Target, phage baseplate assembly protein W: MNNPADSDFLGQGWAFPVTASGGKVQLAAGADDIQQALLIILQTAPGERVMLPAFGCRINELVFAAGNATAVSLAQLYVKQALDRWEPRIQTLQVNVTITPQQPNCLQIAVDYLIRDRNQPANLVFPFYLK

Starting minibinder: QPDLALDVLILVYAVFVARYSGEDVEPLYAEQGSERQKRLIREAARRPFRSFEEMRRFAEEFARQ

Here is the predicted structure of the unmutated complex.
Amino acid sequence: MNNPADSDFLGQGWAFPVTASGGKVQLAAGADDIQQALLIILQTAPGERVMLPAFGCRINELVFAAGNATAVSLAQLYVKQALDRWEPRIQTLQVNVTITPQQPNCLQIAVDYLIRDRNQPANLVFPFYLK
Amino acid sequence: QPDLALDVLILVYAVFVARYSGEDVEPLYAEQGSERQKRLIREAARRPFRSFEEMRRFAEEFARQ
């Protein structure tokens, strides 16, 4: 299985460390497929794709923002809006964004979601780096 | 061309999303559709893609045309 770590350049502001702890291949292929779609949605800025300017996630508008409560709230909103619009196979349960004191330029983004056709919970955790 | 392949993939995925949601595909090309883009949407709408990987392979092949 190819994973996003093979292309470390996932776009400005994104880094997705992929760690296969225990590394079993019994993970459902449908779940991997959804994760690939989530990555493309989150890495694409609206207006970036001439053929479909509405596609993507507005989080890159925050790349030059100060790491404050407003940026945290907007990141949560933008991620949820993008996934709700562009990934109908999931229900986005919550998006939690935090800033760690050790990396004040890093938004830690945790997305909890439900894969609808299996009623299966899942999550995705990744950093988004400010300027 | 990598930029074209990614544009094609995203448009193909948007067609998938519309069909999965029971929505029309018409708005996907109403603004600025080139004839090539319109053909792509029609071809993607007729394909029973079963995975994102299938969409990616189709997009790469289409981009080479």

Nothing here was measured in the lab; all structures and effects on binding were computed by a model.

## Candidate 1: L6Y/I10Y

L6Y/I10Y was predicted to destabilize the complex severely, so the starting design remained the current lead. In the binder's first helix, L6 had rested against target R49, and I10 against target I40, R49 and F55. With tyrosines at both positions, the binder could not be placed reliably. The rings may have been too bulky for a site that had accommodated aliphatic side chains.

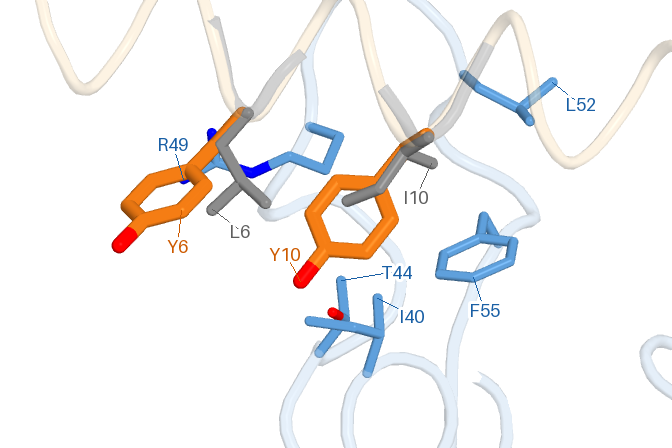
L6Y/I10Y laid onto the earlier pose, with old side chains in gray, new ones in orange, and target I40, R49, F55 and their neighbors in blue. Only one of the repeated predictions is pictured each time, with dashes for its possible hydrogen bonds; only those that persist from model to model count as bonds in the text.

## Candidate 2: D7Q/I10Y

D7Q/I10Y was predicted to be very harmful. Binder D7, in helix 1, had formed a salt bridge with target R49 and touched target M51. Glutamine lacks the charge for that bridge, and no dependable binding mode emerged. I10Y was a shared suspect with the previous candidate, although neither tested it alone.

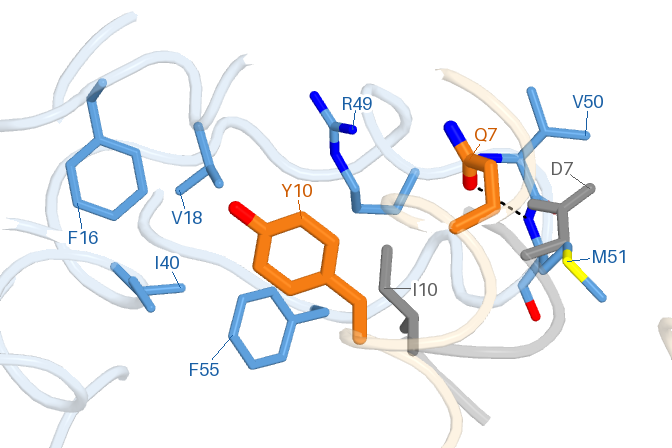
D7Q/I10Y among target residues including I40, R49, M51 and F55.

## Candidate 3: F16L/S51T

The prediction for F16L/S51T was a strongly destabilized complex. Binder F16, in helix 1, had lain against target R89, while binder loop residue S51 had only grazed target D33. The mutant's placement was uncertain. An aromatic ring offers arginine a flat partner that leucine cannot, which may explain the loss, though S51T could have contributed.

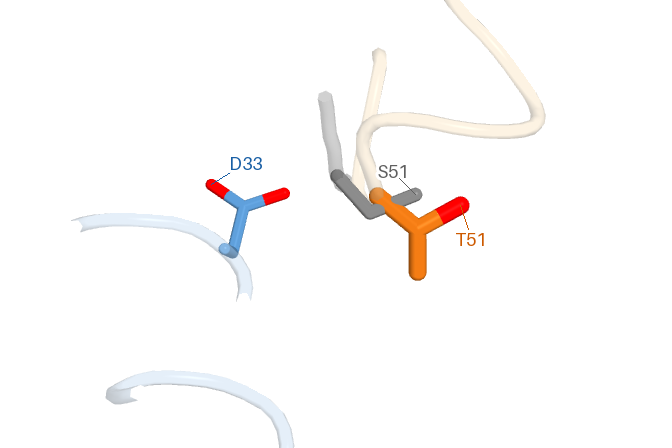
S51T laid onto the earlier pose, beside target D33.

## Candidate 4: I10D/Y20W

I10D/Y20W was predicted to do great harm. Binder I10 had contacted target I40, R49 and F55, and Y20, further along helix 1, had met target P88 and R89. No convincing pose remained. Even with an arginine nearby, aspartate was probably costly beside hydrophobic side chains, and the larger tryptophan may also have fitted poorly.

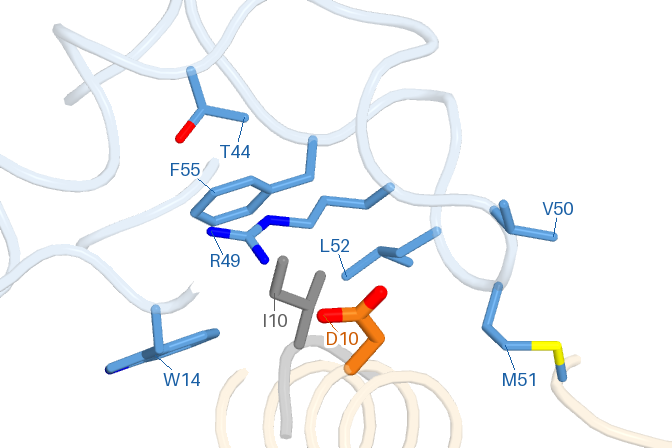
I10D with surrounding target residues, including T44, R49, M51 and F55.

## Candidate 5: E31Q/R50G

E31Q/R50G was predicted to stabilize the complex and became the current lead. Binder position 31, in helix 2, went from no lasting target contact to a light touch on target L52. Binder loop position 50 had no persistent contact as either arginine or glycine. A neutral amide may have suited the neighborhood of a leucine better than a charge, but the contacts explained little.

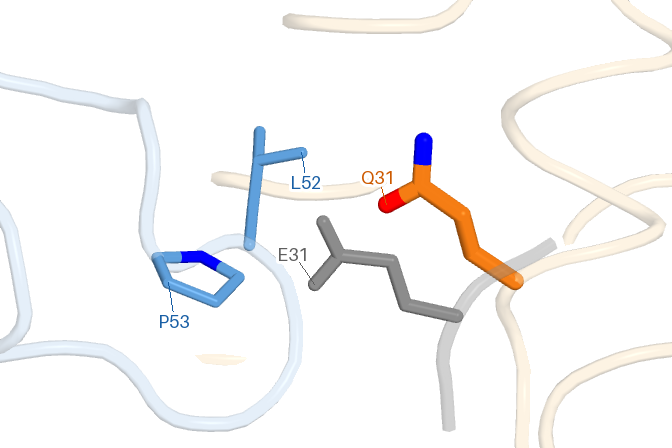
E31Q near target L52 and P53.

## Candidate 6: I10A/F52P

I10A/F52P was predicted to be highly destabilizing. Binder F52, in helix 4, had covered target Q36, A37 and I40 and made a hydrogen bond from its backbone to target D33. Proline has neither the aromatic ring nor a backbone NH, and alanine removed most of the side chain that had reached target I40, R49 and F55. Either loss could explain why the binder found no reliable position.

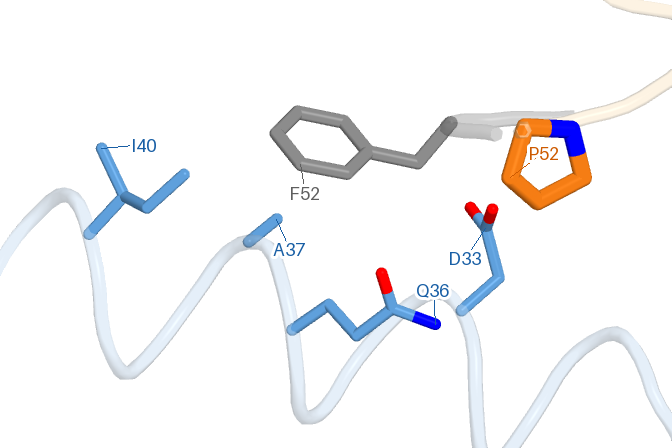
F52P laid onto the earlier pose, with target D33, Q36, A37 and I40.

## Candidate 7: P27E/E53N

P27E/E53N was predicted to be harmless but no real help, and it was not kept. Binder position 27, in helix 2, had no regular target partner before or after. In helix 4, E53 had brushed target D33, and N53 brushed target Q36 as well. Binder Y29 also gained contact with target L52, without evident net benefit.

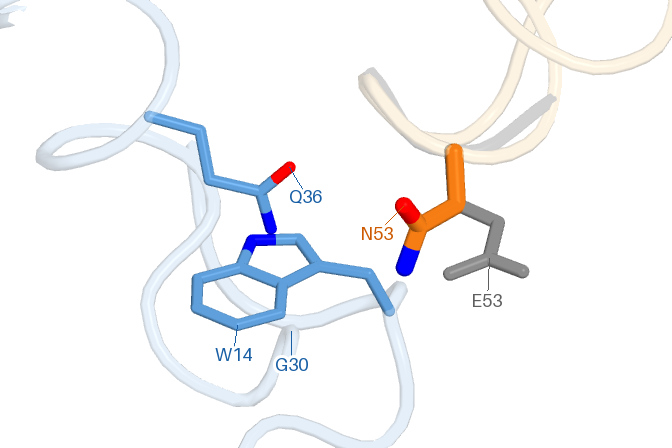
E53N with target W14, G30 and Q36, the old binder laid onto the new pose.

## Candidate 8: I10M/Y13Q

A large destabilization was predicted for I10M/Y13Q. Binder Y13, in helix 1, had nestled against target A37 and F55 while hydrogen bonding to target E87 and the W86 backbone. Glutamine kept F55 and the backbone bond but lost A37 and E87. Binder M10 traded target I40 for T44. New contacts from binder A14, F16 and V17 did not compensate, suggesting that particular interactions mattered more than added contact elsewhere.

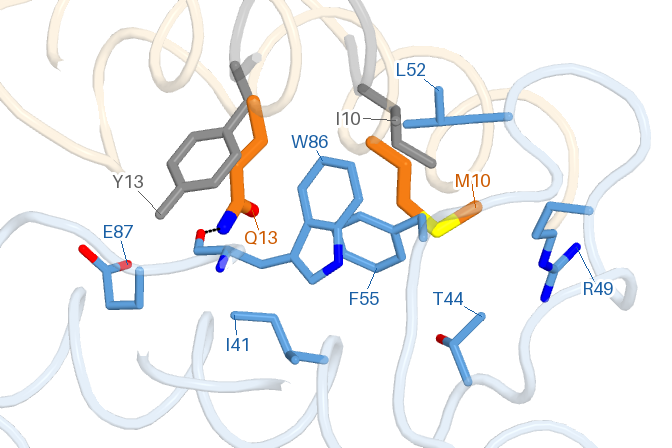
I10M/Y13Q among target residues including T44, R49, F55, W86 and E87.

## Candidate 9: V8A/E53N

V8A/E53N was predicted to be helpful, and both mutations joined the current lead. Binder position 8, in helix 1, had no sustained target contact in either form, and N53 skimmed target D33 as E53 had. Elsewhere, binder I10 gained packing with target M51, and binder F52 with target D33. Removing a negative charge near that aspartate may have helped, but E53N had brought no gain alongside P27E, so it could not take the credit alone.

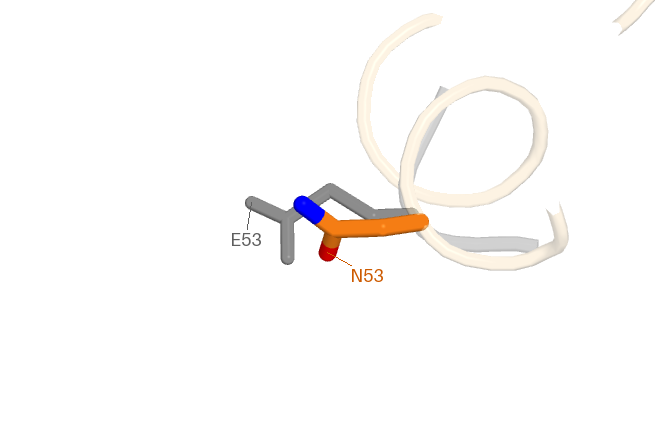
E53N, with no target residue near enough to be drawn.

## Candidate 10: Y20V/F52S

Y20V/F52S was predicted to destabilize the complex greatly. Binder Y20 had leaned on target P88 and R89, and binder F52 on the target helix bearing D33, Q36, A37 and I40. Valine and serine were probably too small to cover those surfaces, and the modelled binder had no trustworthy orientation.

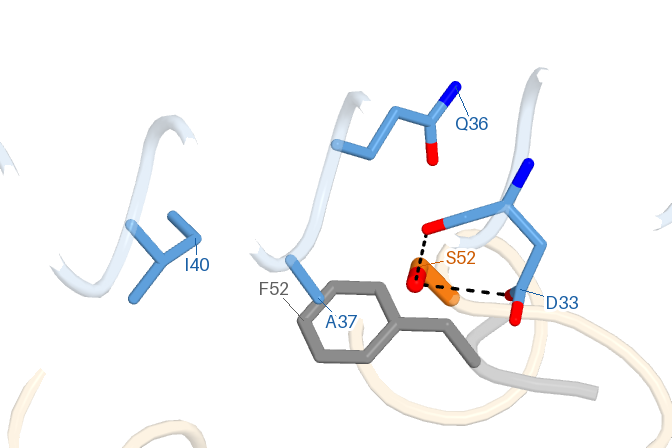
F52S facing target D33, Q36, A37 and I40.

## Candidate 11: Y13A/Q37M

Y13A/Q37M was predicted to be severely harmful. Alanine lost binder Y13's packing against target A37, F55 and W86, along with its hydrogen bonds to target E87 and the W86 backbone. In helix 3, binder Q37 had touched target M51, whereas M37 held no stable contact. Losing the tyrosine's combined ring and hydroxyl seemed the likelier cause.

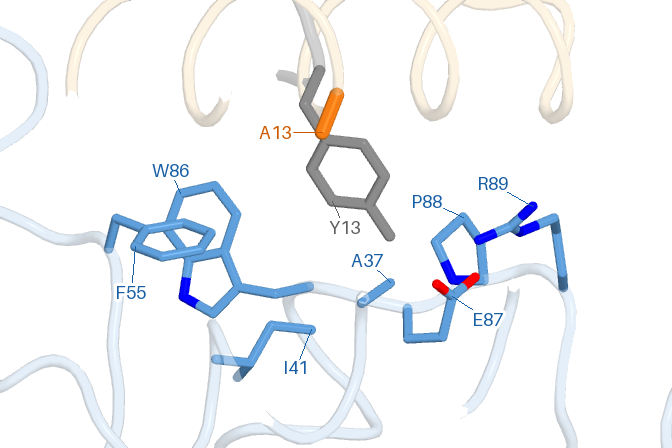
Y13A with target residues including A37, F55, W86 and E87.

## Candidate 12: L11E/Q32S

With L11E/Q32S, the complex was predicted to be much less stable. Binder L11, in helix 1, had sat against target M51, while glutamate only grazed M51 and L52. Binder loop residue Q32 had hydrogen bonded to the target M51 backbone, a bond the shorter serine lost. Binder D7 and I10 also lost their packing there. Despite new contacts with target R49 and I41, a looser hold on the methionine plausibly accounted for the harm.

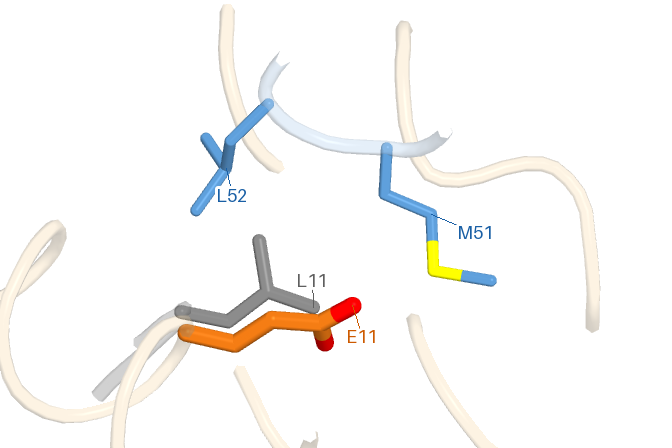
L11E beside target M51 and L52.

## Candidate 13: F52R/R56H

F52R/R56H was predicted to be strongly harmful. Both mutations lay in binder helix 4, where F52 had covered target D33, Q36, A37 and I40 and R56 had hydrogen bonded to target Q36. No credible arrangement was found afterward. Arginine probably suited the nonpolar part of that patch poorly, and histidine may have been too short to keep the bond.

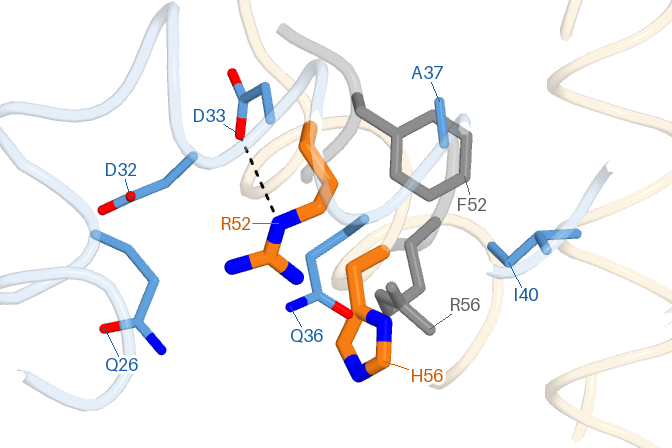
F52R/R56H near target residues including D33, Q36, A37 and I40.

## Candidate 14: G33S/Q37M

G33S/Q37M was predicted to stabilize the complex and was carried forward as the current lead. Binder loop position 33 had no lasting target contact before or after, and M37 gave up Q37's contact with target M51, so the contacts did not explain the gain. Q37M was evidently tolerable here, which pointed further to Y13A as the problem in candidate 11.

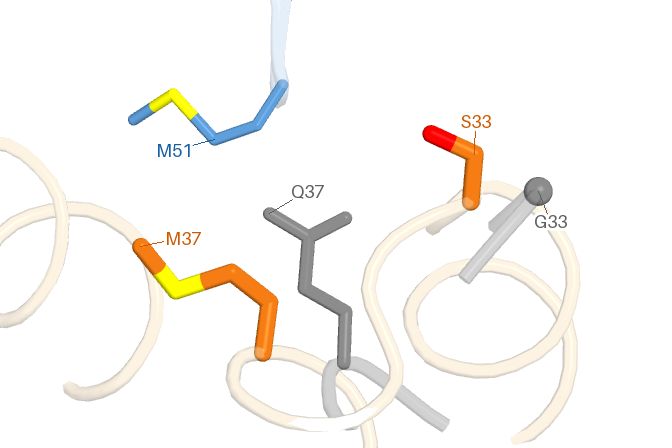
G33S/Q37M with target M51.

## Candidate 15: I10A/Q31D

I10A/Q31D was predicted to destabilize the complex sharply. Binder A10 still met target R49 and F55 but no longer reached M51. Binder Q31 had hydrogen bonded to the target M51 backbone in the current lead, whereas aspartate, shorter and without a side-chain donor, made no regular contact. New contacts from binder D3 and D7 to target R49, and from binder M37 to target M51, apparently could not offset these losses.

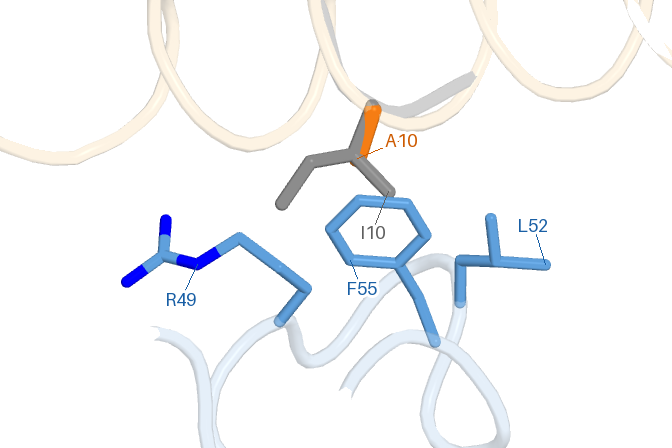
I10A with target R49, L52 and F55, the old binder laid onto the new pose.

## Candidate 16: I10P/L11F

Major harm was predicted for I10P/L11F. Both binder residues had pressed against target M51, with I10 also reaching target R49 and F55. The mutant could not be positioned with any certainty. Proline probably distorted helix 1 by interrupting its backbone hydrogen bonds, and the effect of the larger phenylalanine could not be separated out.

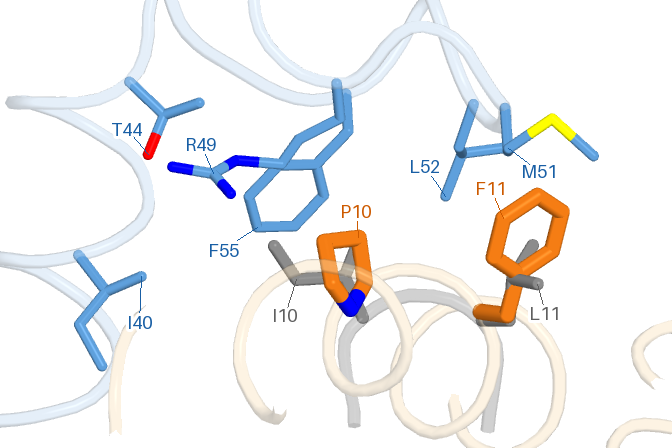
I10P/L11F among target residues including R49, M51, L52 and F55.

## Candidate 17: I10W/Y20W

I10W/Y20W was predicted to be deeply destabilizing. Binder I10 had fitted among target R49, M51 and F55, and binder Y20 against target P88 and R89, but the tryptophans left no well-defined pose. Crowding at position 10 would agree with the tyrosine candidates. Y20W had appeared only alongside mutations of I10, so its own effect stayed unknown.

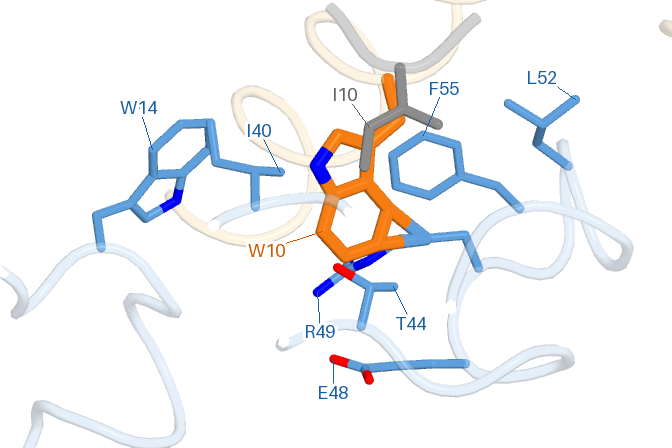
I10W with target residues including I40, T44, R49 and F55.

## Candidate 18: I10A/R56E

I10A/R56E was predicted to be very harmful, leaving the current lead unchanged. Binder A10 kept target R49 and F55 but exchanged M51 for L52. Binder E56 lost the arginine's hydrogen bond to target Q36, and binder F52 lost its packing against target D33. The smaller side chain and the charge reversal may each have loosened a different part of the interface.

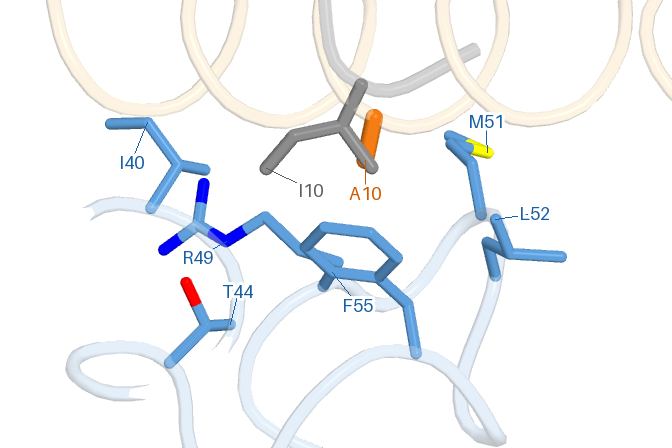
I10A surrounded by target residues including R49, M51, L52 and F55.

## Overall best design

Candidate 14 was the best, carrying V8A/E31Q/G33S/Q37M/R50G/E53N. Its interface was modelled with confidence, and its complex was predicted to be far more stable than the starting one.

Final sequence: QPDLALDALILVYAVFVARYSGEDVEPLYAQQSSERMKRLIREAARRPFGSFNEMRRFAEEFARQ

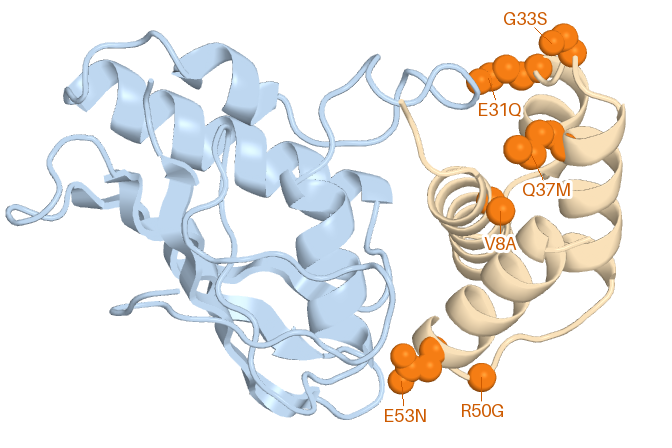
The whole final complex, with the target in pale blue, the binder in pale orange and side chains that differ from the start as orange spheres.

## What the predictions favored

The predictions favored keeping the contact face of binder helix 1. That meant an acidic D7 for target R49, aliphatic L6, I10 and L11 across target R49, M51 and F55, and a tyrosine at 13 that both packed and hydrogen bonded to target E87 and the W86 backbone. Aromatic F16 and Y20, with V17, covered the target's W86–R89 stretch. In binder helix 4, the preferred residues were an aromatic F52 against target A37 and I40 and a long hydrogen-bond donor, R56, for target Q36. Binder glutamines 31 and 32 bonded to the target M51 backbone.

Because mutations came in pairs, individual preferences remained inferences. Still, every candidate that replaced binder I10, Y13 or F52 fared far worse. The predictions favored tuning the periphery, including neutral amides at binder positions 31 and 53, while avoiding charge or proline at the hydrophobic contacts, smaller replacements for the interface aromatics, and either alanine or a bulky ring at position 10.